Scientist: The target is a GreA/GreB C-terminal domain-containing transcription elongation factor from Bacteroidota, or possibly one domain of it.

Its sequence is: MIQAAEQEIVLTTGIYDLIKDHVRRKKVTVEEEEVLKNQLKKAKQVTRKNLPLDVVTIDTKVTVKNKTTNQEEIYTLVAPDRAKRRNNTESILSTIGLALVGCKIGDVIHWNFNTEQKELEIVNVERLV

The starting minibinder, 93 residues long, is: SRELTEEEILDAIDEIEEQIELASKNPLRGKKKELEKFFAKSPEQILKLLDEKEFEKKAAEFEKTLSKEEKESFEAFKEDIIKILEKLRKKAQ

Predicted complex (target, then binder):
């Protein structure tokens, strides 16, 4: 079962709109749709200037700890049209992007990735210029 | 016009495969293999889809197998594929 972060997520208005459109276009699972609609309802919308530096957003390098394997995983999240497998970037709208966006360092989430559920703790967020 | 590089074609295939994965999450779930067969099987297939008439023909053929709900999701998929093909087509100009 997917379990988003307990606290409200923080999104820029542009990212909020991007996620909302993605869900409206049915590009997420039924389970993801339910969770994401609730997350968007609770989300705090801010300008990029006011977005805290420890919050996951577009153009961030995010380190998570997989609580099941005790291993760290690193994701570079970019705009959907800039994500490329060959340069190891992930779309902010990919499964991992949707799971992490708007969350901050210290948040723990549960999310389904294909046939595997992961429990992830956000341990670092680095904005890329 | 210029010839498309292998890298450009493979990037387009990756983008199309991502759209197929996304479309397969909801009303089109269970149709991933069919979408791949129609739209993302090989570089030769992608080059044929640069012809807008060929794309529309294939899209219409696939659409005939869909329920009403699936057709709505397929329209969004078509728009995204068209954008990818247009971007690739412009690189060949």
């Amino acid at each position: 079962m997917i379990q988003a972060a307990e606290q409200e997520i923080v999104l820029t208005t542009g990212i909020y709109d991007l996620i909302k459109d993605h869900v409206r276009r049915k590009k997420v699972t039924v389970e993801e749709e339910e969770v994401l609609k609730n997350q968007l309802k609770k989300a705090k919308q801010v300008t990029r200037k006011n977005l805290p530096l420890d919050v996951v957003t577009i153009d961030t390098k995010v380190t998570v700890k997989n609580k099941t394997t005790n291993q760290e995983e690193i994701y570079t999240l970019v705009a959907p049209d800039r994500a490329k497998r060959r340069n190891n970037t992930e779309s902010i709208l990919s499964t991992i992007g949707l799971a992490l966006v708007g969350c901050k360092i210290g948040d723990v989430i549960h999310w389904n990735f294909n046939t595997e559920q992961k429990e992830l703790e956000i341990v670092n967020v680095e904005r890329l210029v | 016009s210029r010839e498309l590089t292998e890298e450009e074609i493979l990037d387009a295939i990756d983008e199309i495969e991502e759209q197929i994965e996304l479309a397969s999450k909801n009303p089109l779930r269970g149709k991933k293999k069919e979408l791949e067969k129609f739209f993302a099987k090989s570089p030769e297939q992608i080059l044929k889809l640069l012809d807008e008439k060929e794309f529309e023909k294939k899209a219409a053929e696939f659409e005939k197998t869909l329920s009403k709900e699936e057709k709505e999701s397929f329209e969004a998929f078509k728009e995204d594929i068209i954008k990818i093909l247009e971007k690739l087509r412009k690189k060949a100009q």

What is the site like?

Colleague: It spans helices and loops and is rich in positive charge. One stretch of the target includes H22, R25, K26, K27 and the acidic E32. Another includes K84, R85 and R86, followed by S91, L93, S94 and T95. The binder meets it with helix 1, the loop after it, and helix 5. All the structures and changes in binding here are computed, not measured.

Scientist: Each step is compared with the working design, the best so far. Does L22V undermine what the starting design does well?

Colleague: Yes, it is predicted to undermine it. Binder L22 rests against target H22 and K27, and with valine no reliable bound arrangement emerges. The shorter side chain may not reach those partners.

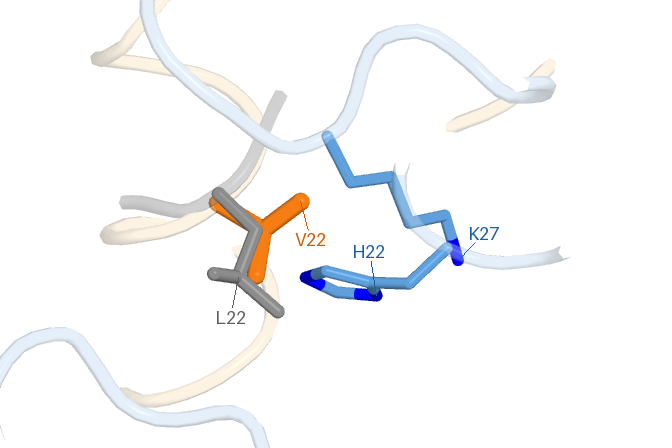
Binder L22V beside target H22 and K27, with the old side chain gray, the new one orange and target residues blue. Throughout, dashed lines are the polar contacts of just the one model drawn; some don't hold up in repeat predictions, and the text doesn't count them.

Scientist: Can the K25S variant out-bind the working design?

Colleague: No, it is predicted to fall short. Binder K25 lies against target V28 and T29, forms a salt bridge with E32 and hydrogen-bonds to T95. The variant's placement is uncertain, but serine presumably lacks the reach and charge for those jobs.

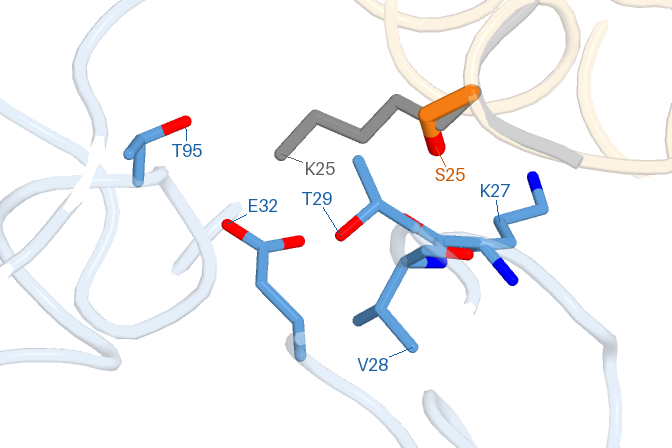
Binder K25S laid onto the earlier design's pose, with target V28, T29, E32 and T95.

Scientist: Give me a call on N26S: keep, cut, or indifferent?

Colleague: Cut; predicted binding worsens. In the binder's loop, N26 touches target K26 and hydrogen-bonds to the backbone of target V28. Serine may be too short for that bond, though no dependable complex is available to show it.

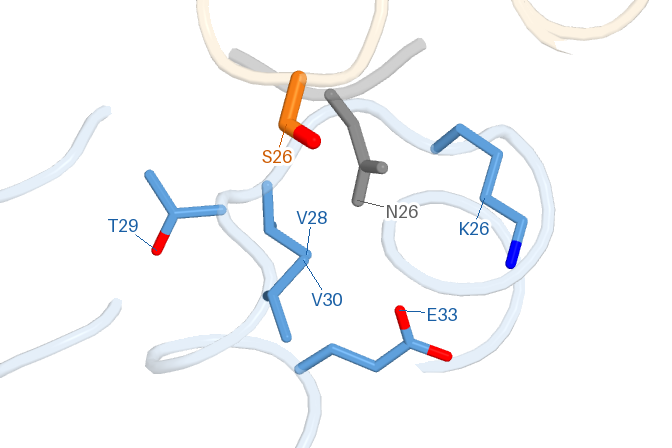
Binder N26S near target K26, V28 and V30.

Scientist: Real talk, is E7V bad news for binding?

Colleague: No, the prediction is neutral. Binder E7, in helix 1, leans on target R86 and forms a salt bridge with it. Valine keeps the contact without the charge, so that bridge seems dispensable, perhaps because binder D11 also pairs with the same arginine. E7 stays.

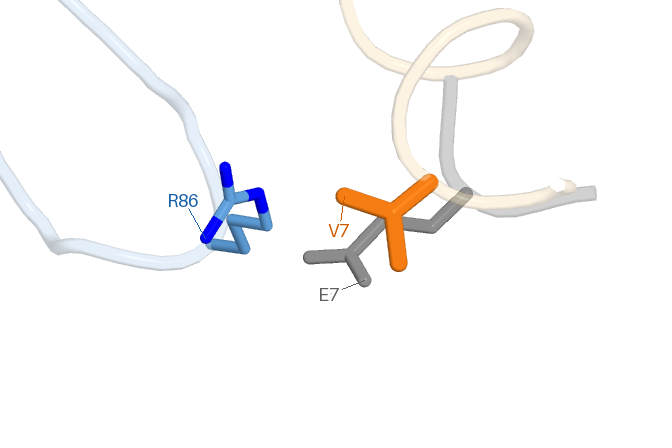
Binder E7V beside target R86.

Scientist: Does N26Y undermine the working design?

Colleague: Yes, modelled binding weakens. Where asparagine bonds to the backbone of target V28, tyrosine leaves the binder without a well-defined position. Its ring may be a poor fit for this loop contact.

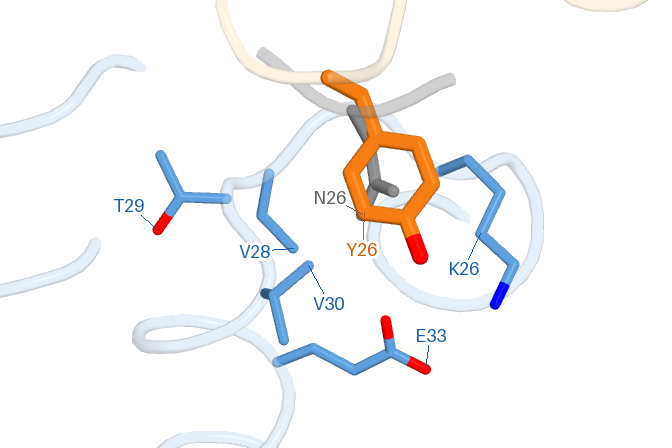
Binder N26Y near target K26, V28 and V30.

Scientist: Can the D80Q variant bind better?

Colleague: No, it falls short in the prediction. Binder D80, in helix 5, forms salt bridges with target R25 and K27. Glutamine has no charge to offer them, which may be why the variant cannot be placed with confidence.

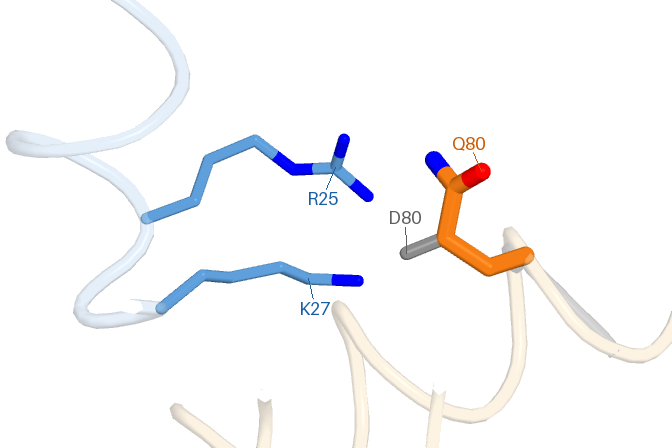
Binder D80Q laid onto the earlier design's pose, with target R25 and K27.

Scientist: Your call on D14E: keep, cut, or indifferent?

Colleague: Keep; predicted binding improves. Binder D14, in helix 1, has a salt bridge with target R85. Glutamate instead lies along that arginine and hydrogen-bonds to its backbone. The extra methylene probably supplies reach while preserving a charge that suits this basic patch. E14 joins the working design.

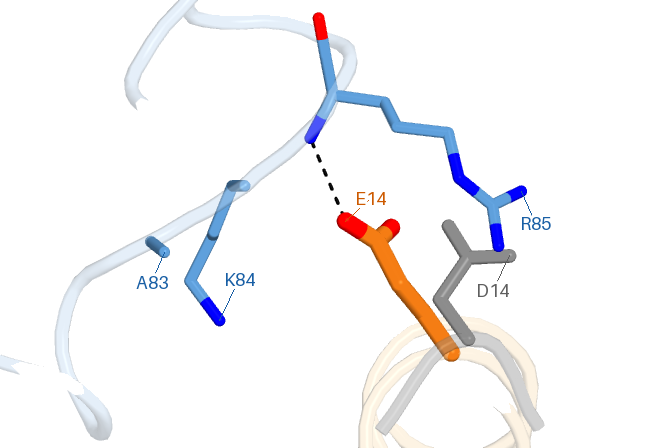
Binder D14E beside target A83, K84 and R85.

Scientist: With E14 in place, is N26S bad news?

Colleague: No, this time the computed result is neutral. Serine loses the bond to the target's V28 backbone and only grazes target K26, V28 and V30, while binder A76 gains a contact with target R25. That might compensate, but the contacts don't settle why the two backgrounds differ. N26 stays.

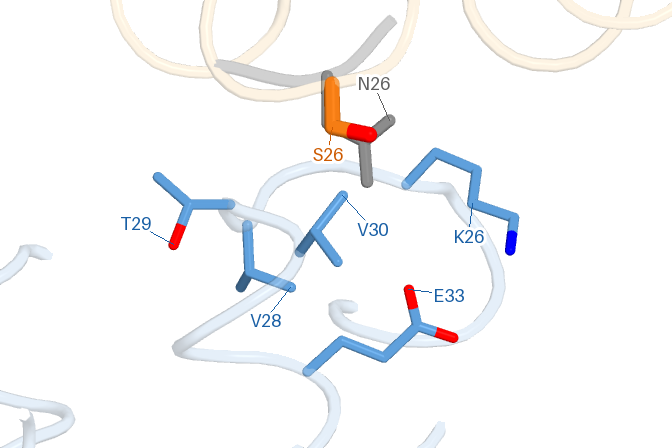
Binder N26S with target K26, V28, T29, V30 and E33.

Scientist: Does R2K undermine anything?

Colleague: No, it is expected to keep pace. Neither arginine nor lysine at this binder loop position makes lasting contact with the target, so there is probably little to gain or lose. The mutation isn't carried forward.

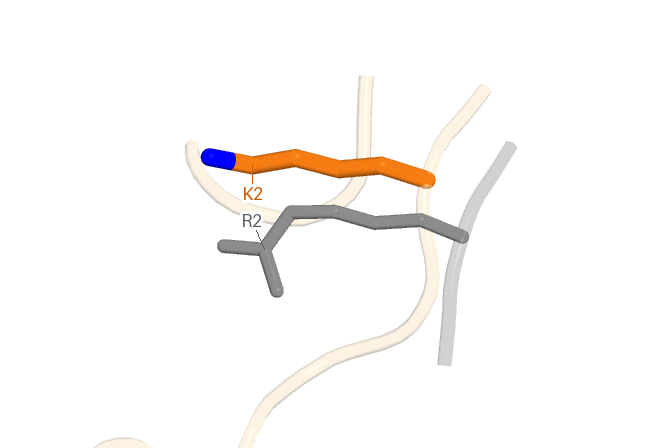
Binder R2K, with no target residue close enough to be drawn.

Scientist: Can the E14L variant out-bind the working design?

Colleague: No, it is predicted to fall far short. Leucine's side chain cannot make glutamate's hydrogen bond to the backbone of target R85, and no convincing complex results. A greasy group seems ill suited to this charged patch.

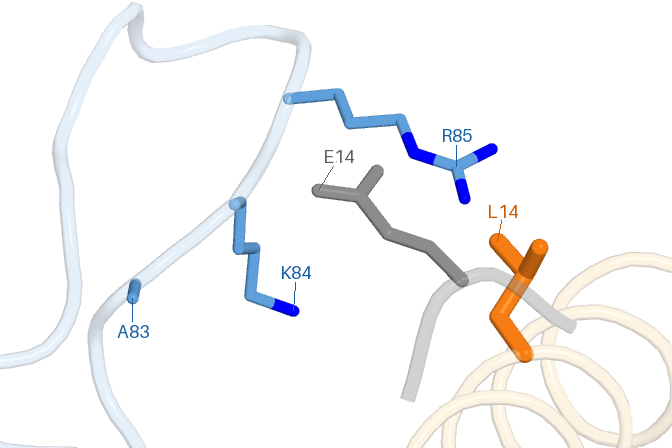
Binder E14L beside target A83, K84 and R85.

Scientist: Keep, cut, or indifferent on E18F?

Colleague: Keep; predicted binding improves greatly. Binder E18, in helix 1, hardly reaches target S91, whereas phenylalanine settles against both S91 and S94. The ring probably covers a surface that those small side chains leave accessible. Binder N26 and P27 also gain contact with target K26. F18 goes forward.

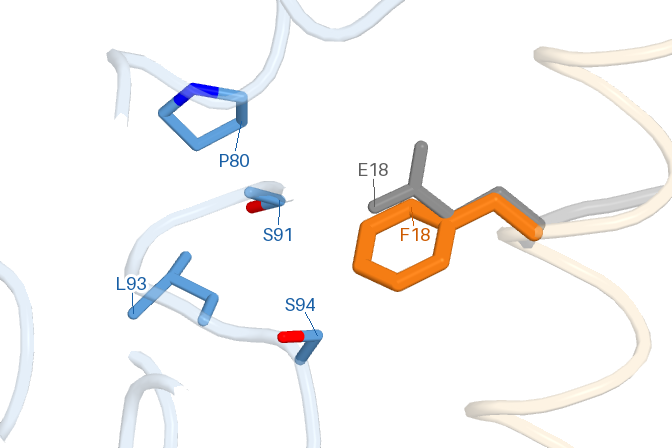
Binder E18F with target P80, S91, L93 and S94.

Scientist: Frankly, is A76V bad news for binding?

Colleague: No, good news: modelled binding rises. Binder A76, in helix 5, only brushes target R25, while valine presses against it, plausibly filling a gap. The gain comes even though binder P27 loosens its contact with target K26 and binder K83 ends up near the like-charged target R25. V76 is kept.

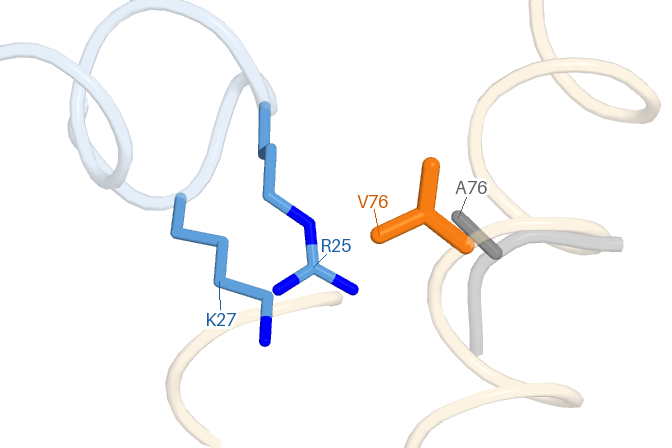
Binder A76V beside target R25 and K27.

Scientist: Does K25E undermine what the working design does well?

Colleague: Yes, severely, by the prediction. Binder K25 now lies across target K27, V28 and T29, still bonding with E32 and T95. The variant has no trustworthy placement; the likely trouble is that an acid would repel target E32 where lysine attracts it.

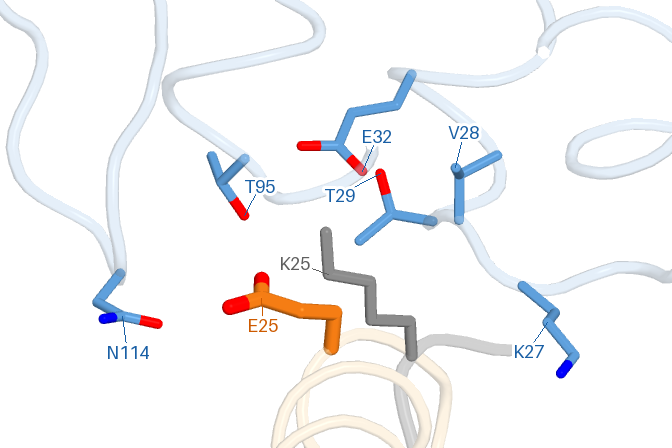
Binder K25E with target K27, V28, T29, E32 and T95.

Scientist: Can the E7P variant do better than the working design?

Colleague: No, it is a predicted tie. Proline gives up both the packing and the salt bridge with target R86, again suggesting that they add little. Proline often disrupts helices, but may be tolerated this near the start of helix 1. E7 remains.

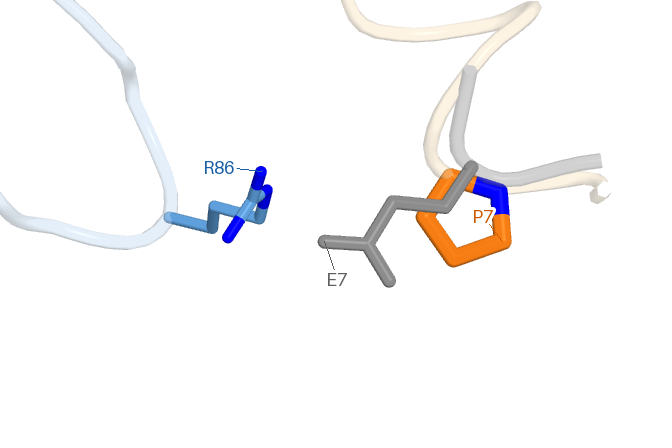
Binder E7P beside target R86.

Scientist: What's the call on P27D?

Colleague: Cut; predicted binding worsens sharply. Binder P27 just skims target K26, and aspartate finds no stable partner despite that nearby positive charge. Binder K25 also loses its packing with target K27, as does binder N26 with target K26. Proline's rigidity may hold the loop in shape for its neighbours.

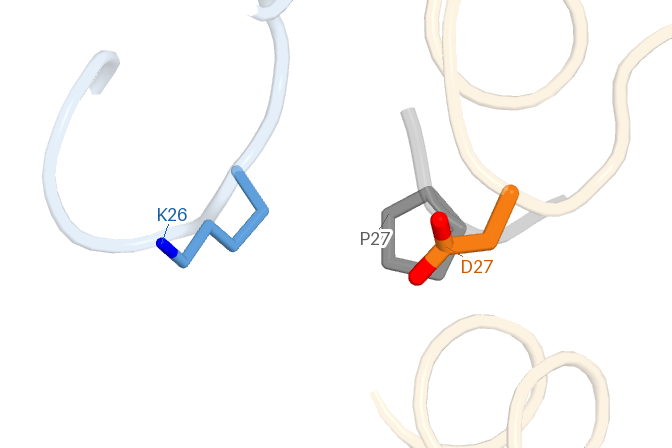
Binder P27D beside target K26.

Scientist: Is F18Y bad news for binding?

Colleague: Yes, computed binding suffers. Phenylalanine's snug contact with target S91 and S94 gives way to a hydrogen bond from tyrosine to S91. The added hydroxyl may displace the ring, and the new bond apparently doesn't repay the lost packing.

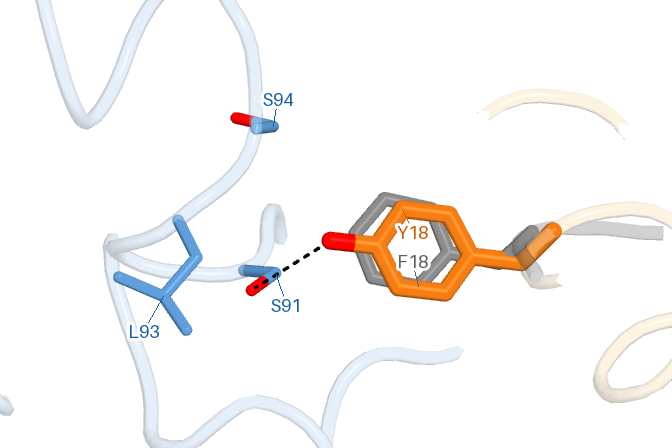
Binder F18Y with target S91, L93 and S94.

Scientist: Does K25S undermine the working design as it now stands?

Colleague: Yes, and the predicted loss is large. Lysine's links to target E32 and T95 and its contact along K27 to T29 are probably beyond serine, and again no clear bound position emerges. The gains elsewhere don't appear to make binder K25 dispensable.

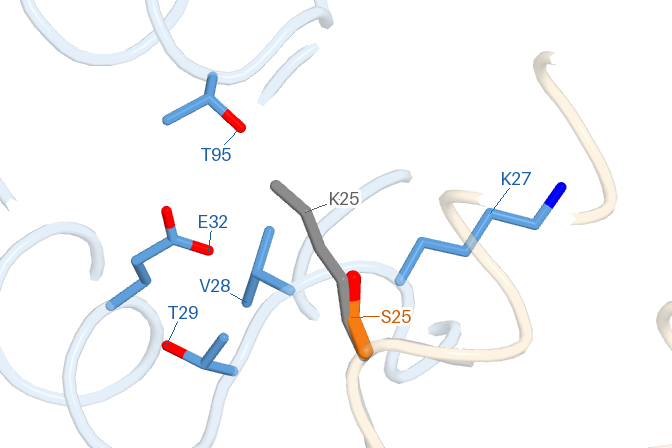
Binder K25S with target K27, V28, T29, E32 and T95.

Scientist: Can the L22K variant out-bind the working design?

Colleague: No, it is expected to fall short. Like leucine, lysine sits against target H22 and K27, and it adds hydrogen bonds to H22 and the backbone of target L93. The contacts alone don't explain the loss. Partly burying a positive charge beside target K27 might cost more than those bonds return.

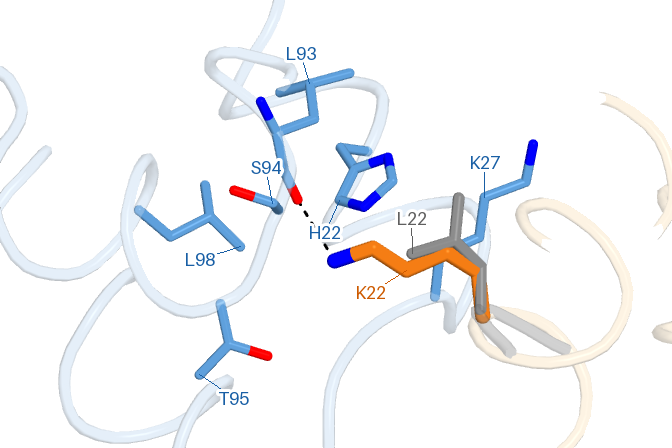
Binder L22K with target H22, K27 and L93.

Scientist: Give me a call on E14G: keep, cut, or indifferent?

Colleague: Cut; modelled binding worsens. By now binder E14 rests against target K84 and R85, holding R85 through both a salt bridge and a backbone hydrogen bond. Glycine keeps none of this. Binder K83 is no longer close to target R25, but any relief seems too small to compensate.

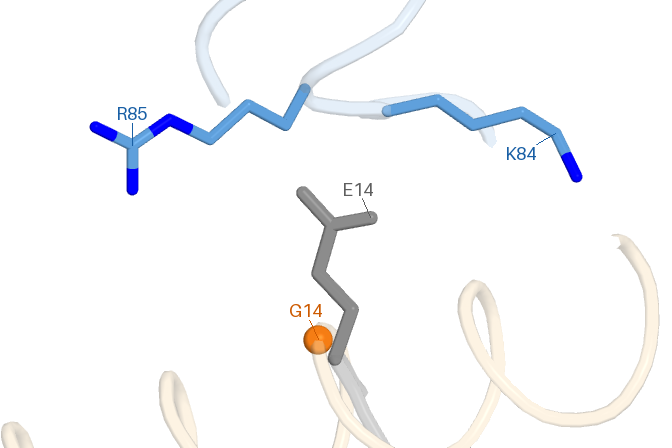
Binder E14G beside target K84 and R85.

Scientist: Which design is best overall?

Colleague: The one carrying D14E/E18F/A76V. It is predicted to bind far better than the start, with a confidently modelled interface.

Its sequence is: SRELTEEEILDAIEEIEFQIELASKNPLRGKKKELEKFFAKSPEQILKLLDEKEFEKKAAEFEKTLSKEEKESFEVFKEDIIKILEKLRKKAQ

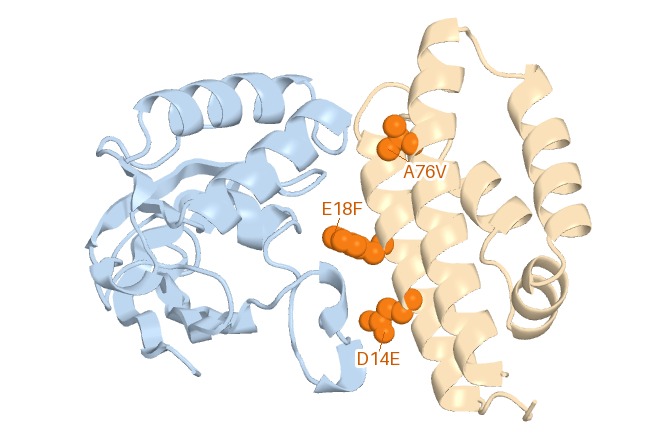
The whole final complex, target pale blue and binder pale orange, with the side chains changed by D14E/E18F/A76V as orange spheres.

Scientist: So what does this target want from a binder?

Colleague: The predictions favor acids facing its basic patches. Binder D11, E14 and E17 meet target K84, R85 and R86, with glutamate preferred at 14 over aspartate, glycine and especially leucine. Binder D80 pairs with target K27 and fares better than glutamine. Facing target E32, the preference reverses: binder position 25 needs lysine's long, positive side chain, and serine and glutamate are to be avoided.

They also favor well-fitted nonpolar side chains: binder F18 on target S91 and S94, binder L22 on target H22 and K27, and binder V76 on target R25. Extra hydrogen bonds are no guarantee, since tyrosine at 18 and lysine at 22 both add them and lower predicted binding.

In the binder's loop, they favor proline over aspartate at 27, and asparagine at 26, where tyrosine hurts and serine at best breaks even. Binder positions 2 and 7 tolerate the mutations tried, with no predicted gain.